# Fitting a minibinder to Zgc:110339

A surface built largely from β-strands poses two chemical problems for a binder: nonpolar side chains need covering without crowding, and any exposed backbone needs hydrogen-bond partners. Here that surface belongs to Zgc:110339, from Clupeocephala, and the binder is an 83-residue miniprotein.

Target sequence, possibly a single domain: MKFAVMSADVDNEQSVSSALQEVASIVGNEGLNCLINNAAIGNTTDLNTVTPEAMMKSFQVNTVAPLFVTKAFLPLLQTAAARSSGMGIHRAAVINVSSILGSITHNWAEGANFKSYAYRTSKAALNMVTRCLAADLGSDGILCMSLPRLGPDRHGGPL

Starting binder: MSDTLRATVEVIRDGDRVEVRIEYPDGEEVVPLEDVPDDDLSPESVVFAFVFLVAVNLGVGVDDEVEVERVSENRFVITIRRR

Here is the predicted structure of the unmutated complex.
Amino acid sequence: MKFAVMSADVDNEQSVSSALQEVASIVGNEGLNCLINNAAIGNTTDLNTVTPEAMMKSFQVNTVAPLFVTKAFLPLLQTAAARSSGMGIHRAAVINVSSILGSITHNWAEGANFKSYAYRTSKAALNMVTRCLAADLGSDGILCMSLPRLGPDRHGGPL
Amino acid sequence: MSDTLRATVEVIRDGDRVEVRIEYPDGEEVVPLEDVPDDDLSPESVVFAFVFLVAVNLGVGVDDEVEVERVSENRFVITIRRR
């Protein structure tokens, strides 16, 4: 079974609109089977070093952009989800690359050893965005999930 | 084929532990299910979502040919044919 899969690395409205137009022309009436929100900034901002600016920037990139990229691509995801060619019950997906560091439950004992207010809170917020999307889009056949980042990039691209 | 990339995503149960095993052409990665930030999803949904993430990690673009084959209940093979 063939799928159209996209990784988004845009964090502004102009870039999203341009990407949407290009992707729509490529996928056509088949729609987009998977959107991966993979853009992120990381930092080590403990209580002594965190700033409001680091918090705001982390939320802009790690939380806000994934939601609004998802909103922009939603029609293409719904088109793919409406076709009956998925794997099992899922016909389209939104994958937000997040981190266990955003888990409230795991932020205890050894799990709290990595101190980063900006990163951890922005990923916790992303996990909540993902849950809200799952609640809203599940009946459309769109799987919404947060996953941890995988290891080093393994593509054999032309670079 | 030299223009074809393949990867395998599989759920592995080892006692009470559940892991996602990813086999790349050049190595492997094992992700414990407890590392998944979302705490309300079935293992089957997690494996399916990992298939897409693995494809992107292999460098897939939207105009590439991506095929996903479910070879067993918990095992998927991803094949990418670059243009």

All structures and binding outcomes here are computed predictions, not measurements. Each candidate makes its swaps in the best design so far and is compared with it.

## 1. Positions 45 and 59

S to H at position 45 and G to P at position 59 vs. the starting design: a large predicted advantage to the starting design.

Binder S45, in the helix, originally hydrogen-bonds to target H90, while loop residue G59 has no lasting contact. The candidate cannot be placed reliably on the target. Histidine may be too bulky, or proline may restrict a loop that needs glycine's freedom.

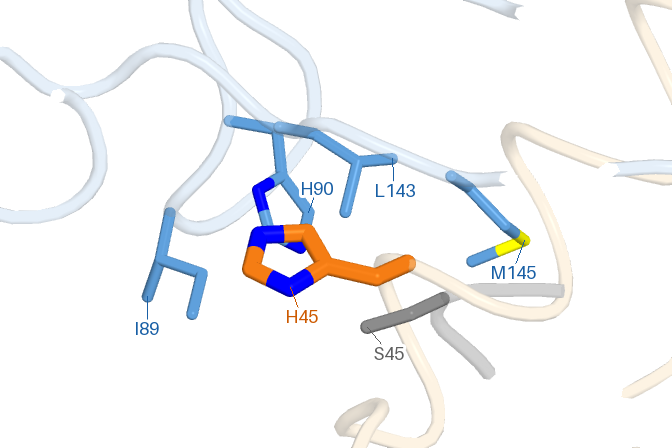
S45H laid onto the earlier pose near target I89, H90, L143 and M145, with the old side chain gray, the new one orange and target residues blue. Only one of the repeated predictions is pictured each time, with dashes for its possible hydrogen bonds; the discussion ignores those that don't recur across predictions.

## 2. Positions 49 and 52

With A to G at position 49 and F to A at position 52, the modelled complex seems more tightly bound.

Both sit in the binder's helix. A49 rests against target M145 and L147, which G49 only grazes. F52 contacts target F3, V5, C34 and A93, whereas A52 meets I36 and I95. Binder F48, V51 and A55 gain contacts with target G88, I89 and F3, respectively, although the E29 salt bridge and S45 hydrogen bond disappear. Smaller side chains plausibly let the helix settle against the sheet. Both swaps carry forward.

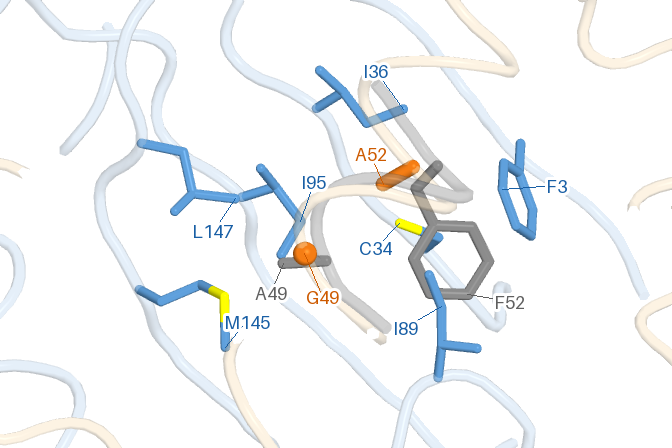
F52A and A49G among target F3, C34, I36, I95, M145 and L147.

## 3. Positions 25, 48, 53 and 71

Should the binder take P to E at position 25, F to E at position 48, L to V at position 53 and V to L at position 71, predicted recognition of the target will deteriorate sharply.

Binder F48 covers target G88, I89 and L143, but E48 keeps only I89. Position 53 trades target L147 and L150 for V97, and the binder shifts. Positions 25 and 71 have no stable contact before or after. The likely cost is replacing two large nonpolar helix residues with a charge and a shorter branch.

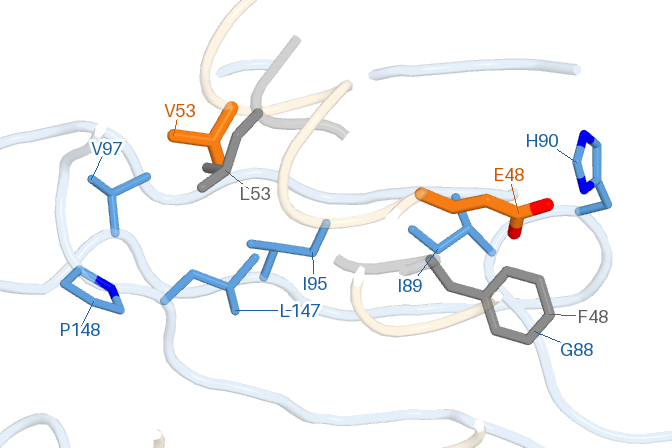
L53V and F48E near target G88, I89, V97 and L147.

## 4. Positions 37 and 63

P to W at position 37 and D to W at position 63 vs. the best design so far: the variant is predicted to bind less well.

In one binder loop, P37 lies against target S146, L147 and P148; W37 instead makes a backbone hydrogen bond to target R131. In another, W63 loses the backbone hydrogen bond that D63 makes to target K2. The binder moves, and neither indole finds steady packing to repay the losses.

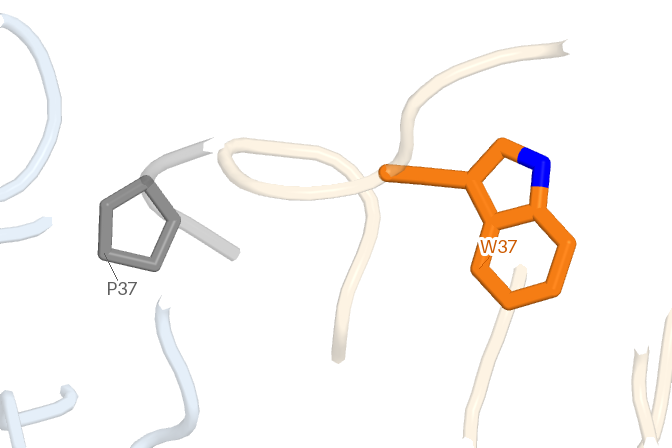
P37W, with the old binder laid onto the new pose and no target residue close enough to draw.

## 5. Positions 48, 52, 53 and 66

With F to D at position 48, A to R at position 52, L to K at position 53 and V to I at position 66, the modelled complex seems far more loosely bound.

No reliable pose emerges. The helix swaps put charges where the binder faces target I89, I36, I95, L147 and L150, and stripping water from charges on such a greasy surface is probably costly. The effect at V66, which pairs with the backbone of target M1, cannot be separated.

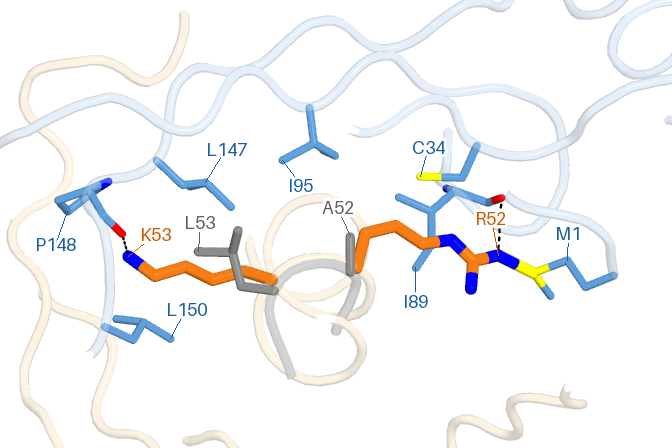
A52R and L53K near target C34, I95, L147 and L150.

## 6. Positions 55 and 63

Should A to F at position 55 and D to K at position 63 be made, predicted recognition will deteriorate.

On the helix, binder A55 touches target F3, and F55 also reaches M1 and I89. Position 63 exchanges its backbone hydrogen bond to target K2 for contact with I26. Binder D64 and E65 lose their hydrogen bonds to the target's first strand too. The added ring may wedge that edge away from the binder.

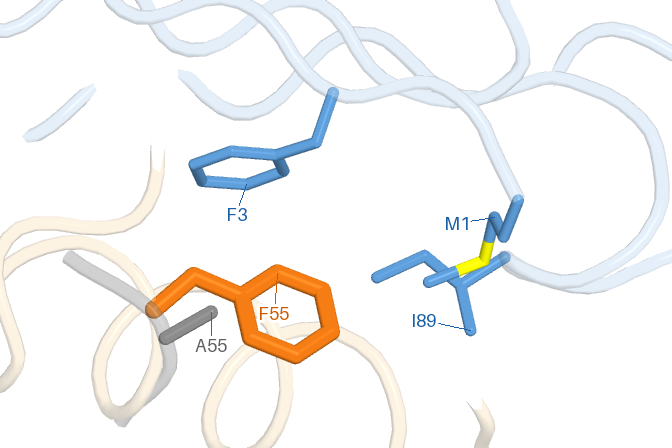
A55F beside target M1, F3 and I89.

## 7. Positions 54 and 66

V to L at position 54 and V to I at position 66 vs. the best design so far: the existing design is strongly favored in predicted binding.

Helix position 54 only brushes target L150 with either side chain. Strand residue V66 hydrogen-bonds backbone to backbone with target M1 and contacts M1 and F3, but I66 retains only F3. Binder P37, F48 and V56 also lose contacts, suggesting that slight extra bulk disturbs the wider fit.

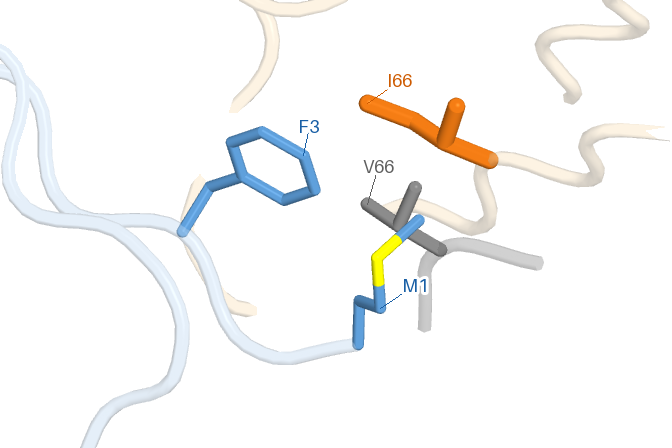
V66I beside target M1 and F3.

## 8. Positions 48, 53, 55 and 66

With F to L at position 48, L to N at position 53, A to D at position 55 and V to L at position 66, the predicted complex seems much looser.

The candidate has no dependable placement. Binder N53 and D55 put polar groups where nonpolar ones met target L147, L150 and F3, a probable mismatch. The new leucines keep their sites nonpolar but alter the shapes facing target I89 and M1.

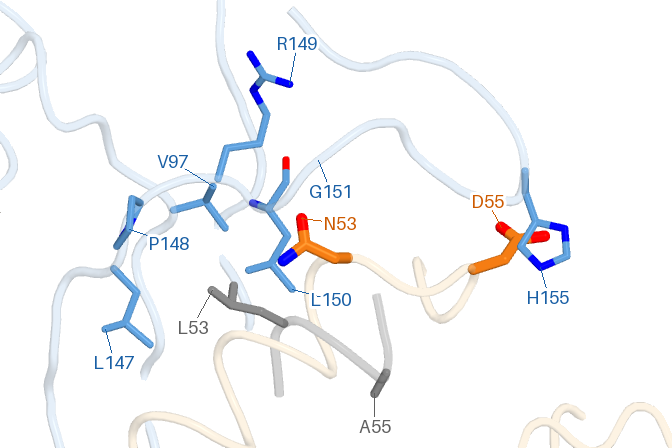
L53N and A55D laid onto the earlier pose near target V97, L147, P148 and L150.

## 9. Positions 41 and 52

Should L to M at position 41 and A to V at position 52 be made, recognition is expected to weaken.

Binder loop position 41 contacts target M145 either way. V52 keeps alanine's contacts with target I36 and I95 and adds F3, C34 and I89, so the contacts alone do not explain the decline. Valine may crowd the site, and its β-branch suits a helix less well, though M41 could also contribute.

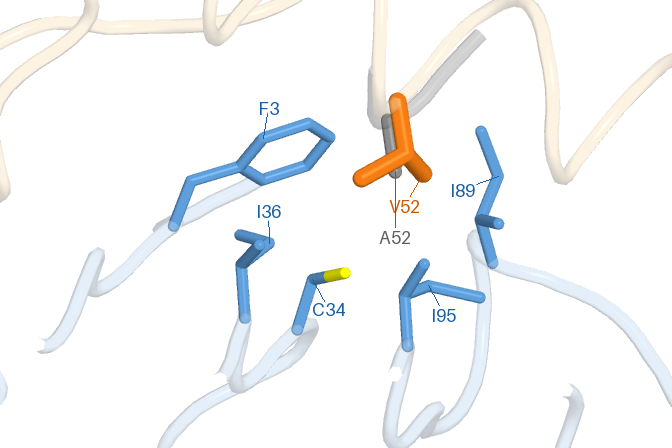
A52V among target F3, C34, I36, I89 and I95.

## 10. Positions 63 and 66

D to L at position 63 and V to L at position 66 vs. the best design so far: a large predicted disadvantage for the variant.

Binder L63 loses the hydrogen bond to target K2. L66 still contacts target M1 and F3 but no longer pairs with the M1 backbone. The pose shifts, taking binder V36 and P37 off target L147 and L41 off M145. Pairing at the strand edge may help position the whole binder.

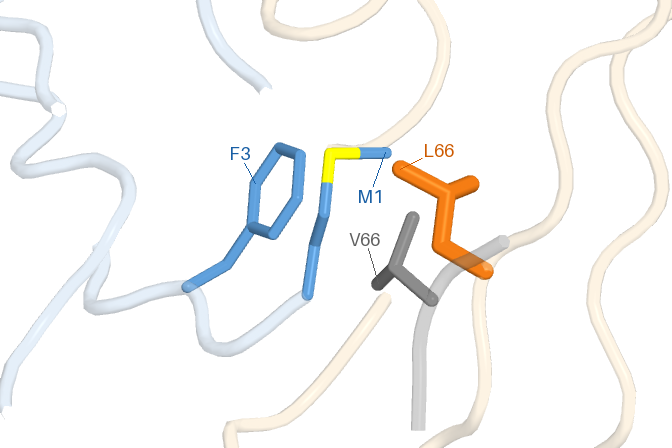
V66L beside target M1 and F3.

## 11. Positions 49, 53, 58 and 66

With G to P at position 49, L to V at position 53, L to S at position 58 and V to I at position 66, the modelled complex seems far less tightly bound.

No trustworthy pose is found. Beforehand, binder G49 and L58 graze the target, L53 covers target L147 and L150, and V66 pairs with M1. Proline lacks the amide hydrogen a helix needs, making it one suspect among several.

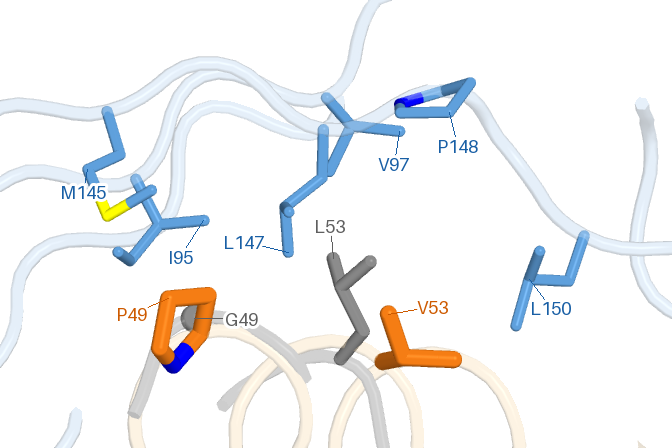
L53V and G49P near target I95, M145, L147 and L150.

## 12. Positions 38 and 64

Should D to M at position 38 and D to G at position 64 be made, predicted recognition will fall steeply.

Binder D38 lightly touches target R131 and S146, while M38 has no steady partner. D64 makes a backbone hydrogen bond to target K2, but G64 merely skims M1. Packing rearranges elsewhere. Removing loop acids near basic target residues may weaken electrostatic attraction, and glycine may loosen its loop.

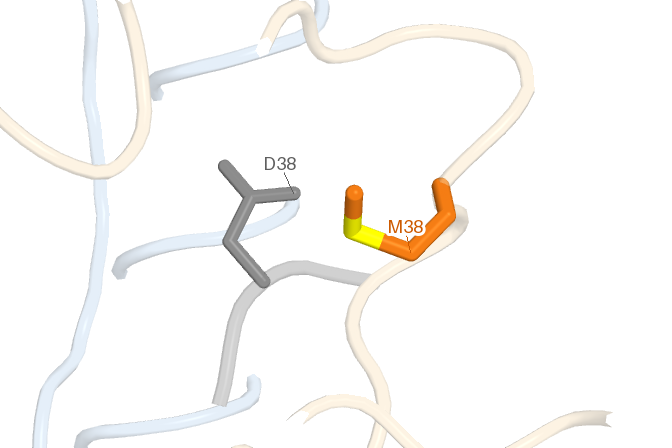
D38M, with the old binder laid onto the new pose and no target residue within drawing range.

## 13. Positions 49 and 62

G to P at position 49 and V to P at position 62 vs. the best design so far: predicted binding heavily favors the existing design.

Binder P49 presses more fully on target I95, M145 and L147 than glycine does, but may strain the helix. V62 pairs with the backbone of target F3 and contacts V23 and I26. P62, unable to donate a backbone hydrogen bond, keeps only I26. Binder V36, P37 and L41 also lose packing.

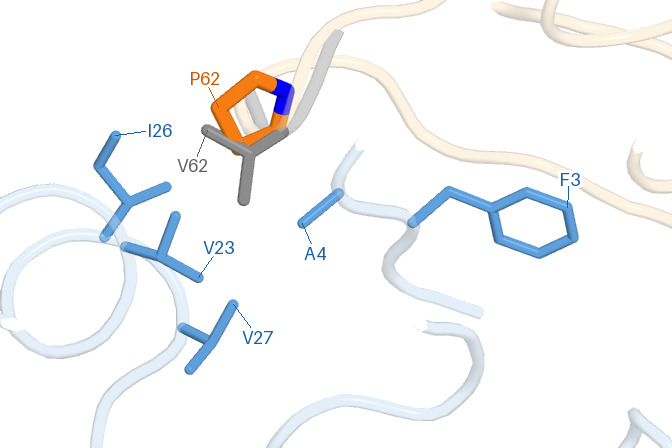
V62P near target F3, A4, V23 and I26.

## 14. Positions 54 and 61

With V to A at position 54 and G to R at position 61, the modelled complex seems more tightly bound.

Binder position 54 still only brushes target L150, and loop position 61 still skims target F3. Binder V68 replaces V51 against target I89, and D63 loses its hydrogen bond to K2. These contacts do not clearly explain the gain, though alanine may stabilize the helix. Both swaps carry forward.

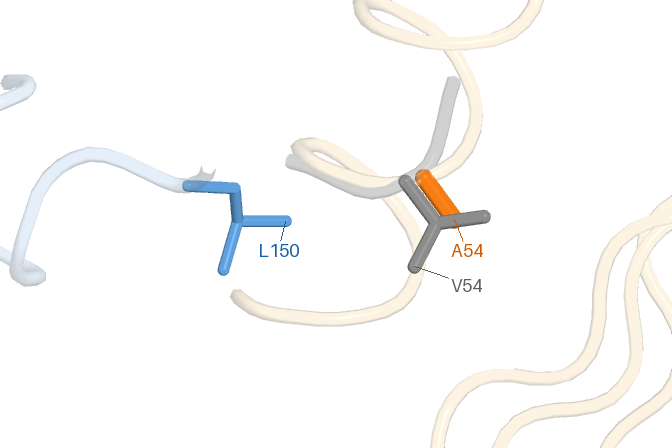
V54A beside target L150.

## 15. Positions 20, 25, 56 and 63

Should the binder take V to I at position 20, P to E at position 25, V to L at position 56 and D to K at position 63, predicted recognition will improve.

Positions 20 and 25 remain without steady contacts. On the helix, L56 keeps valine's contacts with target V5 and I36 and extends to N38. Where D63 only grazes target K2 and I26, K63 makes a backbone hydrogen bond to the first and lies against the second. Either may help. E25 and K63 also appear in candidates 3 and 6, so their value may depend on accompanying swaps. All four carry forward.

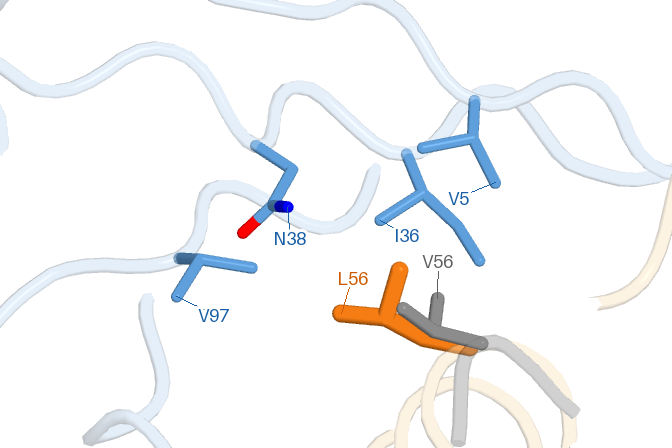
V56L near target V5, I36, N38 and V97.

## 16. Positions 22 and 66

I to W at position 22 and V to Y at position 66 vs. the best design so far: the variant falls far behind in predicted binding.

Binder strand residue W22 makes fuller contact with target L150 than I22 does. Y66 touches target M1 but loses the backbone pairing and the F3 contact, while binder V36 and F48 also lose packing. The ring is probably too large for this edge.

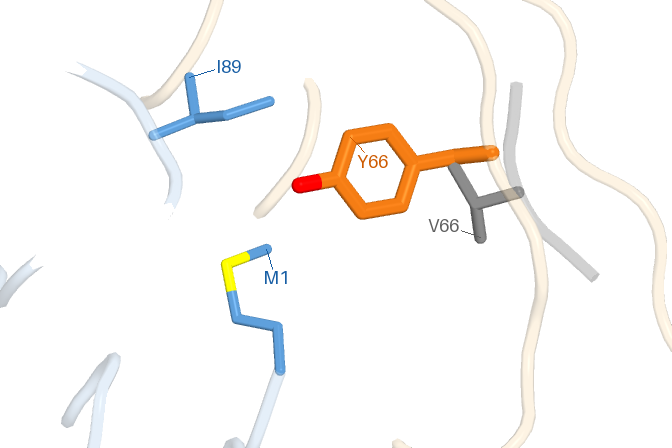
V66Y near target M1 and I89, with the old binder laid onto the new pose.

## What the predictions favor

The best design overall is candidate 15, carrying V20I, P25E, A49G, F52A, V54A, V56L, G61R and D63K. Its modelled interface is confident, and it is predicted to bind far better than the start.

Final binder: MSDTLRATVEVIRDGDRVEIRIEYEDGEEVVPLEDVPDDDLSPESVVFGFVALAALNLGVRVKDEVEVERVSENRFVITIRRR

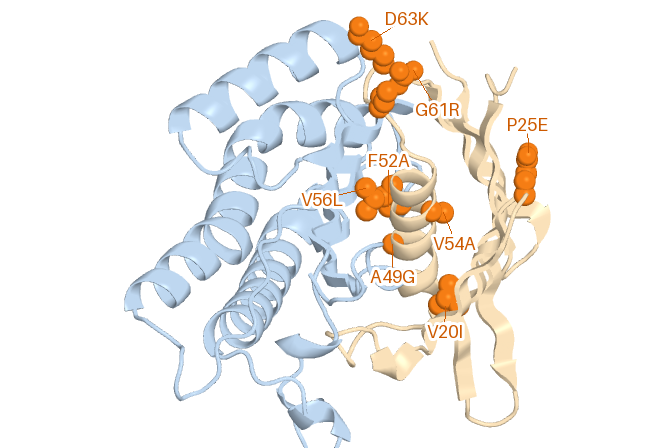
The final complex, with the target pale blue, the binder pale orange and side chains that differ from the start as orange spheres.

The predictions favor a nonpolar helix face with bulk in selected places. Binder F48 covers target G88, I89 and L143, F50 and L53 cover L147 and L150, and L56 reaches V5, I36 and N38. Small residues appear to suit positions 49, 52, 54 and 55.

At the target's first strand, the models favor backbone pairing from binder V62 to F3 and from V66 to M1, supported by hydrogen bonds from positions 63 to 65. Every candidate that replaces V66 fares far worse, though always alongside other swaps. Across the site, binder V36, P37 and L41 cover target L147 and M145, while D38 and D40 form salt bridges with R131.

The predictions argue against charged or polar groups on the helix's nonpolar positions, proline in the helix or at position 62, and added bulk that costs backbone pairing. Because all swaps come in groups, these preferences are inferences, but extra contacts alone do not ensure tighter predicted binding.